Substitutions in a minibinder against a bacterial peroxiredoxin

The surface covered by the binder comprised a loop running into a helix and, beside it, an exposed strand edge bordered by lysines and arginines. It belonged to a thioredoxin-dependent peroxiredoxin from Betaproteobacteria. All structures and binding effects described here were computed from models, not measured.

The target sequence was: MFQIGETVVNVKGPSTAGDFDLQAQRGRWVVLYFYPKDNTSACTIEARDFTAAVPQFEALNAKVIGVSRDSVKTHEGFCARQELGIELVSDKSEELCTAFDVIKPKVMYGKPCRGIVRSTFLIDPQGKLAFEWRGVKVPGHVEAVLEKIRELS

The starting minibinder, of 94 residues, was: DLLKKYLEELVELLGAENAKFNIEDDDSIQITFNYNGSLVDITAYLDKEKNILTFTIDLEKGDDDDYFEISVKNPDSPEEVEEALEFLRKAIAQ

A model of the two together, with the target as the first chain:
């Protein structure tokens, strides 16, 4: 788990754009957001909200990257059906989810289960963690991210 | 087909109405419905290589959402699948 001001390392994986590597993004802001599952209602709204704001992120020298444990094939279908304009990374190994501590193991009614905490990490042009949101509520979130980048720029 | 049957059983156990199925591919199916003021999204996914059935649930109420998943290690056991469906019913009805 990374701390504010720490260099974020070892963030890479297959994506809808081929292979994503955070280190290759130096020189621009990266909005790295984690969500539970493609095609669910909240995740669709969040992805569409980020997509609608892509021109505003680009004006701030920022790129939006979504991460879930879905396959690249599932991501590609999600992007096509919802007309998404953001890159989605496949974390089937759960290495990224684990590194950012967004998986919450639970035992409910005597059975093990898992929760995923909707989270967003703002990484600056030098690759340092600048801000994080955990337990994200989708309404208004994209606007909050845009405002934080403006504040820290 | 079999995944659809499991989700139909869950909808019946809940007494939910007006569920909508979204079929994603051969190995997974998603259902969306409203229950007790929550919007419920459920995916049933079968990993055929490992023979593991996973149910995922996204519960949305107001501005909040909560996500759970549970796996069935022996999906050929009707008892284990029924136990998982009862767990889902309890989690959704809470």
């Amino acid at each position: 788990m990374f701390q504010i001001g720490e260099t974020v390392v070892n963030v890479k994986g297959p994506s809808t754009a081929g292979d994503f590597d955070l280190q290759a993004q130096r020189g621009r802001w990266v909005v790295l957001y984690f969500y539970p599952k493609d095609n669910t209602s909240a995740c669709t709204i969040e992805a569409r909200d980020f997509t609608a704001a892509v021109p505003q992120f680009e004006a701030l020298n920022a790129k939006v990257i979504g991460v879930s444990r879905d396959s690249v094939k599932t991501h590609e279908g999600f992007c096509a059906r919802q007309e998404l304009g953001i890159e989605l990374v496949s974390d089937k190994s759960e290495e990224l989810c684990t590194a950012f501590d967004v998986i919450k193991p639970k035992v409910m009614y005597g059975k093990p289960c898992r929760g995923i905490v909707r989270s967003t990490f703002l990484i600056d042009p030098q690759g340092k963690l600048a801000f994080e949101w955990r337990g994200v509520k989708v309404p208004g979130h994209v606007e909050a991210v845009l405002e934080k980048i403006r504040e820290l720029s | 087909d079999l995944l659809k049957k499991y989700l139909e059983e869950l909808v019946e156990l809940l007494g939910a109405e007006n569920a909508k199925f979204n079929i994603e591919d051969d190995d997974s199916i998603q259902i969306t419905f409203n229950y007790n003021g929550s919007l419920v999204d459920i995916t049933a996914y079968l990993d055929k290589e490992k023979n593991i059935l996973t149910f995922t649930i996204d519960l949305e109420k107001g501005d909040d959402d909560d996500y759970f998943e549970i796996s069935v290690k022996n999906p050929d056991s009707p008892e284990e699948v029924e136990e998982a469906l009862e767990f889902l019913r309890k989690a959704i009805a809470q």

Binder residues Q30, D41, D58 and E60 faced the start of the helix, target N39 to A42. On the binder's fifth strand, D65 formed a salt bridge with target R118, Y67 lay against target P36, G115 and I116, and E69 paired with target R69 and R114. The binder's second helix covered target M108, Y109 and K111. Each step below made substitutions in the template, the best binder so far, and was judged against it.

In step 1, grafting Y67L/F68Y onto the template greatly loosened its predicted grip. Y67 had provided both ring packing and a hydrogen bond to target R69, while F68 had rested on target M108. The variant could not be placed reliably, so loss of the ring at 67 was only a possible cause.

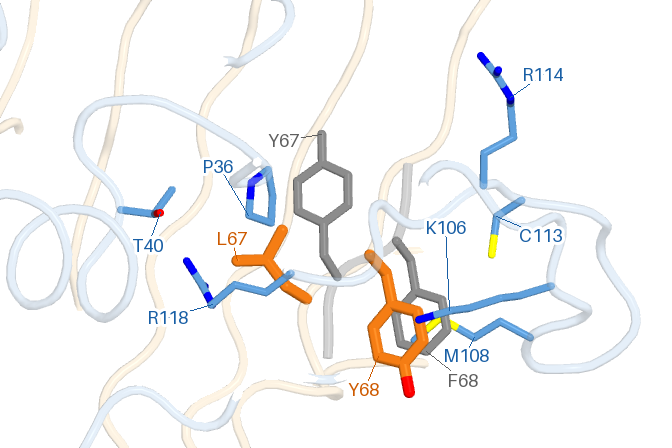
Y67L/F68Y near target P36, M108 and R114, with old side chains gray, new ones orange and target residues blue. Only one of the repeated predictions is pictured each time, with dashes for its possible hydrogen bonds; the discussion ignores those that don't recur across predictions.

In step 2, D65E/E83M was expected to leave the complex about as stable, and was not kept. E65 preserved the salt bridge to target R118 but left A42, and M83 gave up the bridge to target K111. That lysine pairing therefore seemed dispensable.

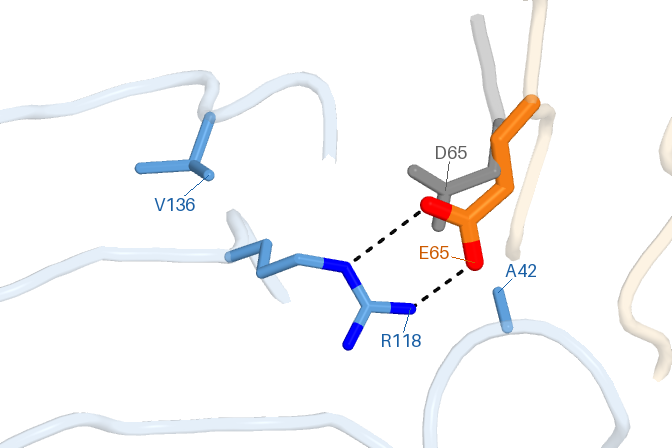
D65E with target A42, R118 and V136.

Carrying D41Q/E69A in step 3, the binder was severely impaired in predicted binding. D41 had hydrogen-bonded to the backbone and side chain of target S41, and alanine could not replace the salt bridges of E69. No dependable model of the complex emerged to show which change mattered more.

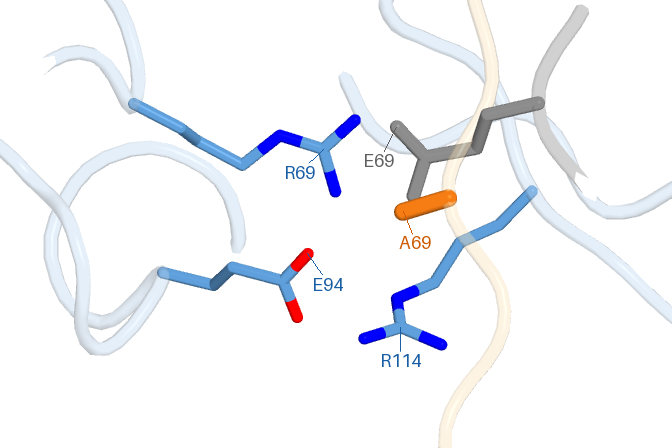
E69A with target R69, E94 and R114.

The L39M/E83D variant of step 4 brought no predicted gain or loss and was set aside. Either residue at binder position 39 only grazed target S41. The shorter D83 lost the salt bridge to target K111, again suggesting that this pair contributed little.

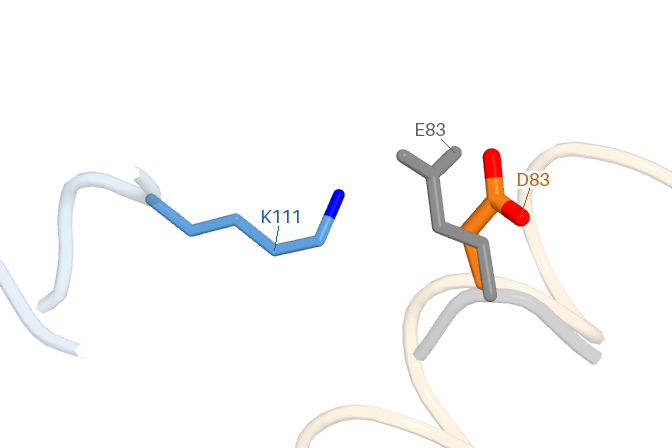
E83D with target K111.

In step 5, adding D63K/E69D loosened the template's modelled grip. K63 lost the contact with target P139. D69 kept both salt bridges and the backbone hydrogen bond to target R114, but no longer lay along that arginine. Shorter reach at 69 or charge reversal at 63 could have been responsible.

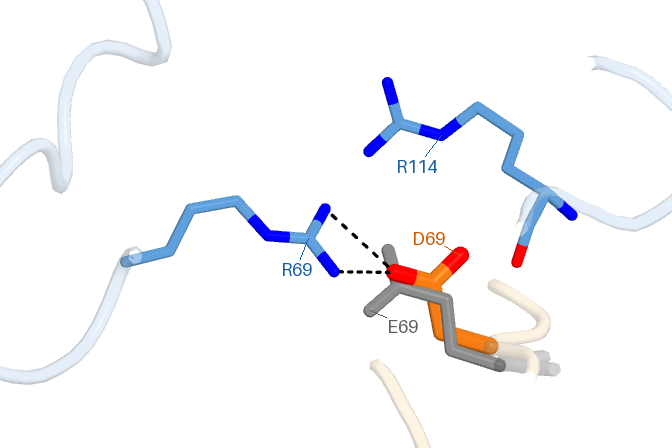
E69D with target R69 and R114.

In step 6, D25E/E60L was expected to strengthen the complex greatly, and the variant became the template. D25 had made no lasting contact, whereas E25, one methylene longer, reached target K73 and T74 and formed a salt bridge with R81. L60 still touched target A42, without the former hydrogen bond to its backbone. The new loop contacts offered a likely explanation, although removing a charge at 60 may also have helped.

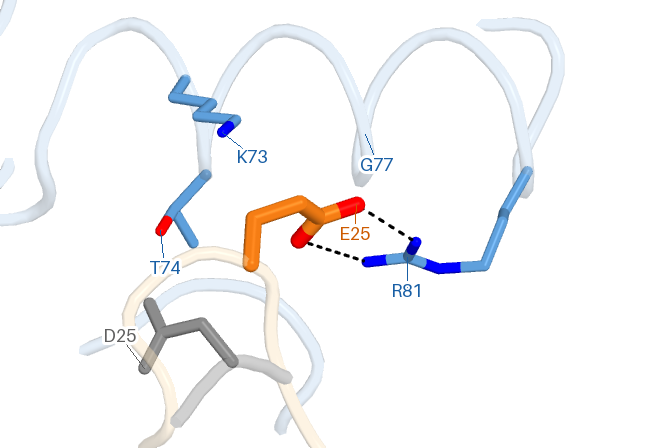
D25E with target K73, T74 and R81, the old binder laid onto the new pose.

With D65L/K90L in step 7, the binder was impaired in predicted binding. L90 rested on target Y109 as the lysine had. L65 touched target A42 and R118 but could not pair with the arginine's charge, making the lost salt bridge the likelier cause.

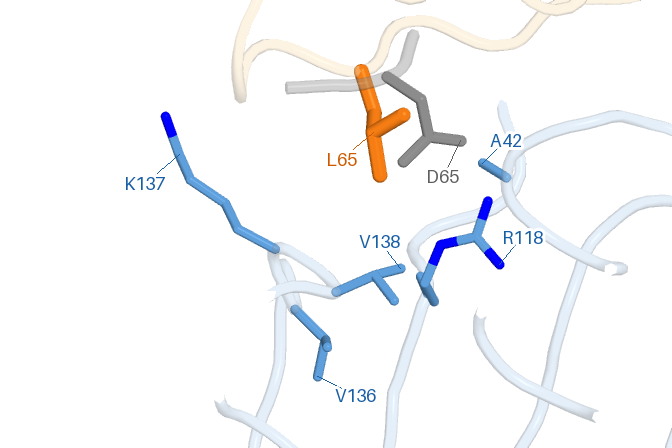
D65L with target A42, R118 and K137.

The E24N/E25W variant of step 8 was predicted to bind worse and was dropped. N24 lost a hydrogen bond to target N39. W25 lay against target K73, E76 and G77, but the bridge to R81 was gone. The large ring apparently did not repay these polar losses.

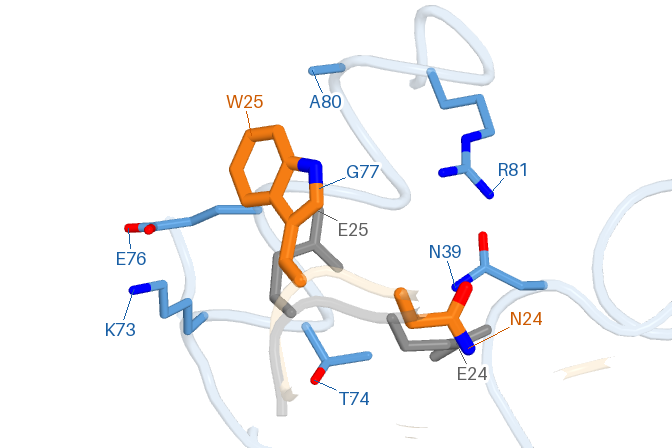
E24N/E25W with target N39, K73, G77 and R81.

In step 9, grafting T56R/Y67F onto the template left its computed grip about the same, and neither substitution was kept. R56 gained contact with target K37 but approached the like charge of R69. F67 retained the ring contacts and exchanged the hydrogen bond to target R69 for a backbone-mediated one with K106. The ring thus seemed more important than its hydroxyl.

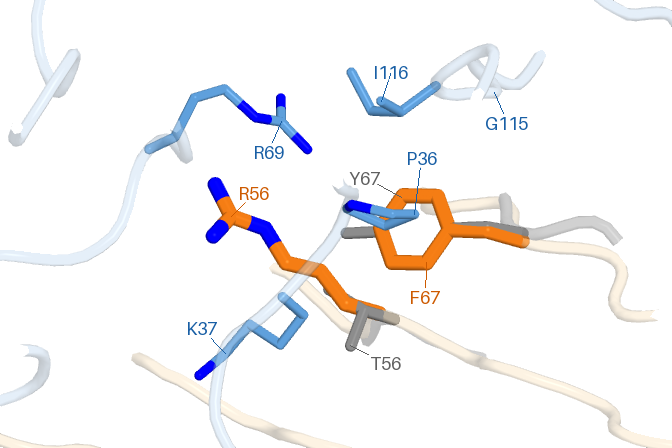
T56R/Y67F with target P36, K37, R69 and I116.

In step 10, D41G/D64T was expected to weaken the complex greatly. Glycine removed the contact with target T40 and the hydrogen bonds to S41, while T64 lost the salt bridge to target K137. Carboxylates suit the exposed amides at the start of a helix, so D41 was plausibly an anchor, though its effect was not isolated.

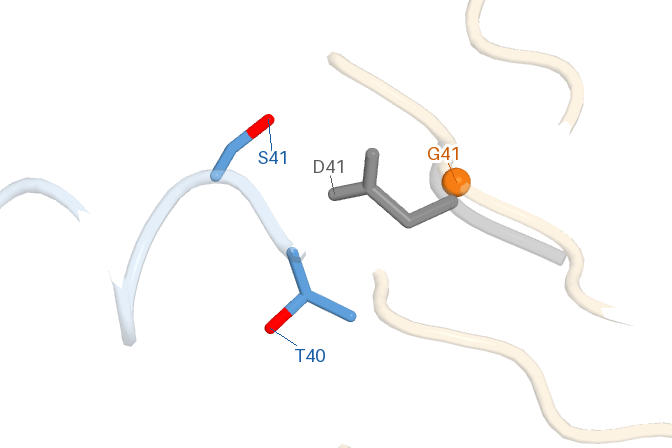
D41G with target T40 and S41.

Carrying Q30V/D64E in step 11, the binder was essentially unchanged in predicted binding, so the template stood. V30 touched target N39 without the former hydrogen bond to its backbone, and E64 maintained the bridge to target K137. Either acid appeared adequate at 64.

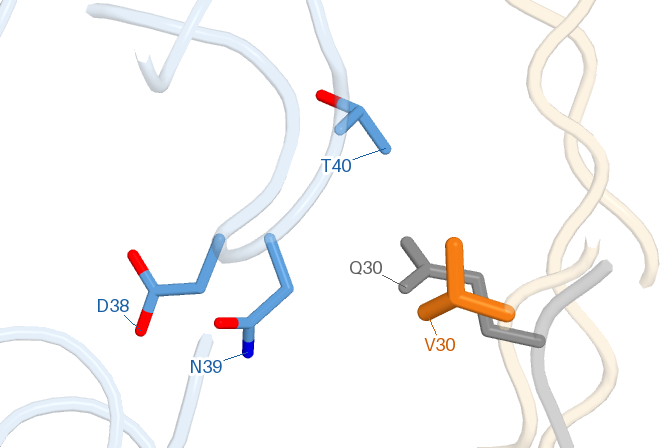
Q30V with target D38, N39 and T40.

The E24K/E69P variant of step 12 was predicted to bind far worse. E24 had hydrogen-bonded to target N39. Proline lacks both the charge and the amide hydrogen of E69, and so probably disrupted the pairing with target R114, but the model was too uncertain to assign new contacts.

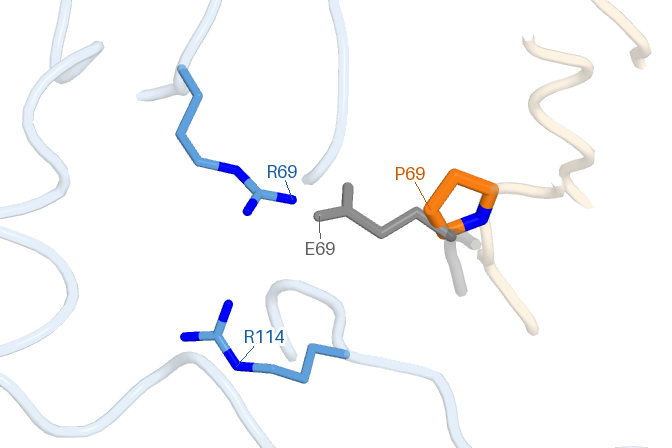
E69P with target R69 and R114.

In step 13, introducing E24K/E69L greatly loosened the modelled grip. Again no trustworthy arrangement was found. Leucine can form normal backbone hydrogen bonds, which pointed toward the missing charge at 69, although E24K could have contributed in both steps.

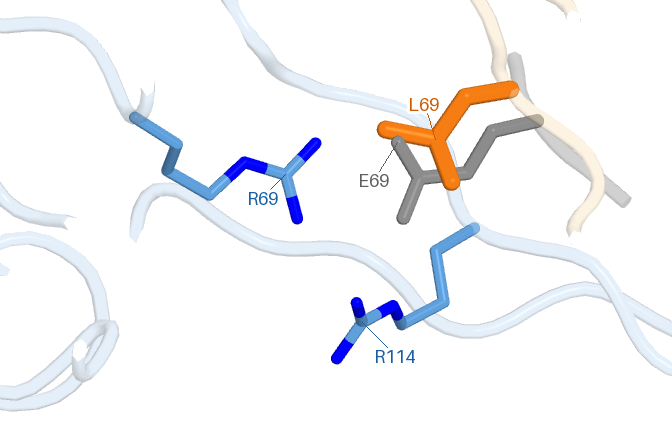
E69L with target R69 and R114.

In step 14, E25R/K90R was expected to weaken the complex. R90 added a hydrogen bond with target Y109, but R25 only brushed target T74 and lost K73 and R81. Repulsion from these basic residues was a reasonable explanation.

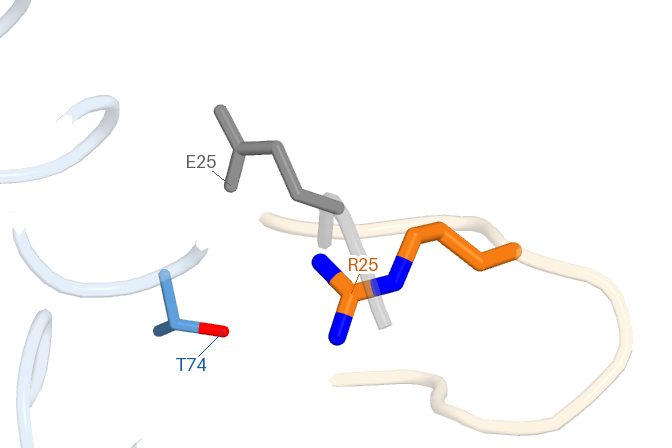
E25R with target T74, the old binder laid onto the new pose.

Bearing D41E/L60F in step 15, the binder was severely impaired in predicted binding. E41 kept the hydrogen bonds to target S41, and F60 stayed on target A42, so their own contacts did not explain the result. Binder Q30, L39 and D65 all lost packing nearby, perhaps because the larger side chains crowded the site.

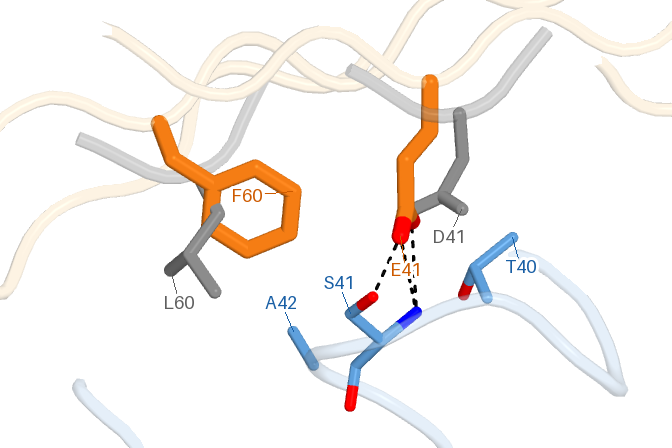
D41E/L60F with target T40, S41 and A42.

The E69Y/A91I variant of step 16 was computed to bind far worse. I91 settled against target M108. Y69 kept the backbone pairing, touched target R69, R114 and I116, and hydrogen-bonded to E94 and R114, but formed no salt bridges. Neutral contacts seemed a poor replacement for a charge between arginines.

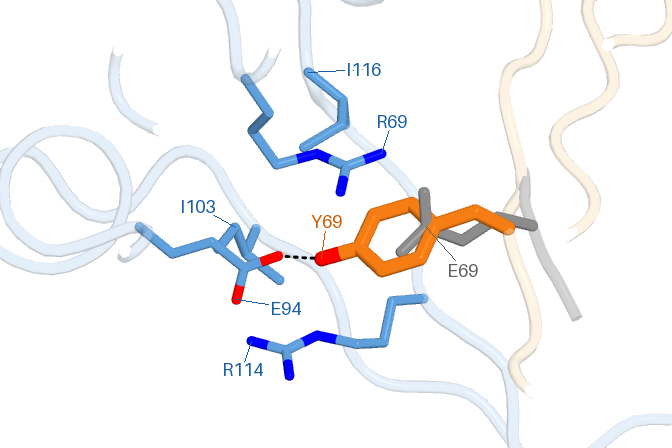
E69Y with target R69, E94, R114 and I116.

In step 17, grafting D58Q/F87V onto the template greatly improved its predicted grip, and both substitutions were carried forward. Q58 exchanged a salt bridge with target R118 for packing against T40 and A42 and hydrogen bonds to T40 and the backbone of S41 and A42. The smaller V87 kept target M108 and K111 but released Y109 and C113, the latter now met by binder I70. Fuller hydrogen bonding at the start of the helix probably helped, though the two effects were not separated.

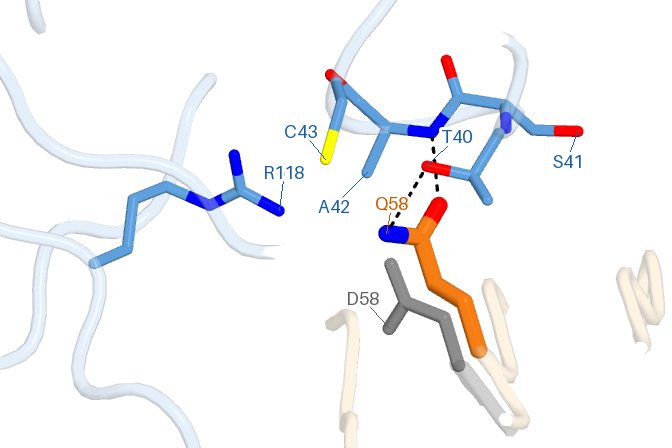
D58Q with target T40, S41, A42 and R118.

In step 18, E24I/Q30M was expected to leave the complex about as stable, and was not adopted. I24 lost a salt bridge to target K37 and a hydrogen bond to N39, while M30 lay against target N39 and T40 without hydrogen bonding. New hydrogen bonds from binder D26 to target S71 and T74 may have compensated.

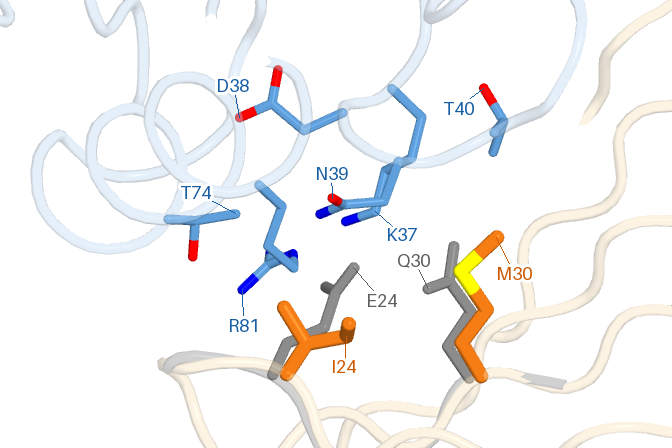
E24I/Q30M with target K37, N39, T40 and T74.

The best design overall carried D25E/D58Q/E60L/F87V. Its interface was modelled with confidence, and it was predicted to bind far better than the starting binder.

Its sequence was: DLLKKYLEELVELLGAENAKFNIEEDDSIQITFNYNGSLVDITAYLDKEKNILTFTIQLLKGDDDDYFEISVKNPDSPEEVEEALEVLRKAIAQ

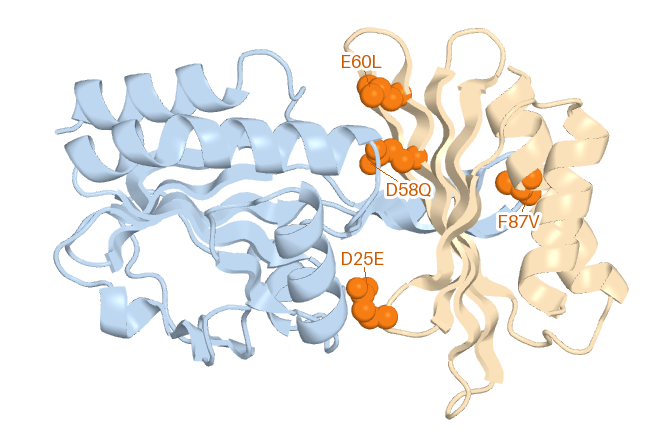
The final complex, with the target pale blue, the binder pale orange and side chains that differ from the start as orange spheres.

Because substitutions came in pairs, the preferences of single positions remained inferences. The predictions favored a binder that met target T40 to A42 with closely fitted side chains: aspartate at 41, glutamine at 58 and leucine at 60. They also favored acids opposite the target's arginines, with glutamate at 25 for R81, either acid at 65 for R118, and glutamate at 69 for R69 and R114. An aromatic ring at binder position 67 and valine at 87 supplied nonpolar packing, while positions 30 and 83 tolerated change. The changes to avoid, by these predictions, were lengthening or removing the side chain at 41, replacing the glutamate at 25 or 69, neutralizing 65, and losing the ring at 67.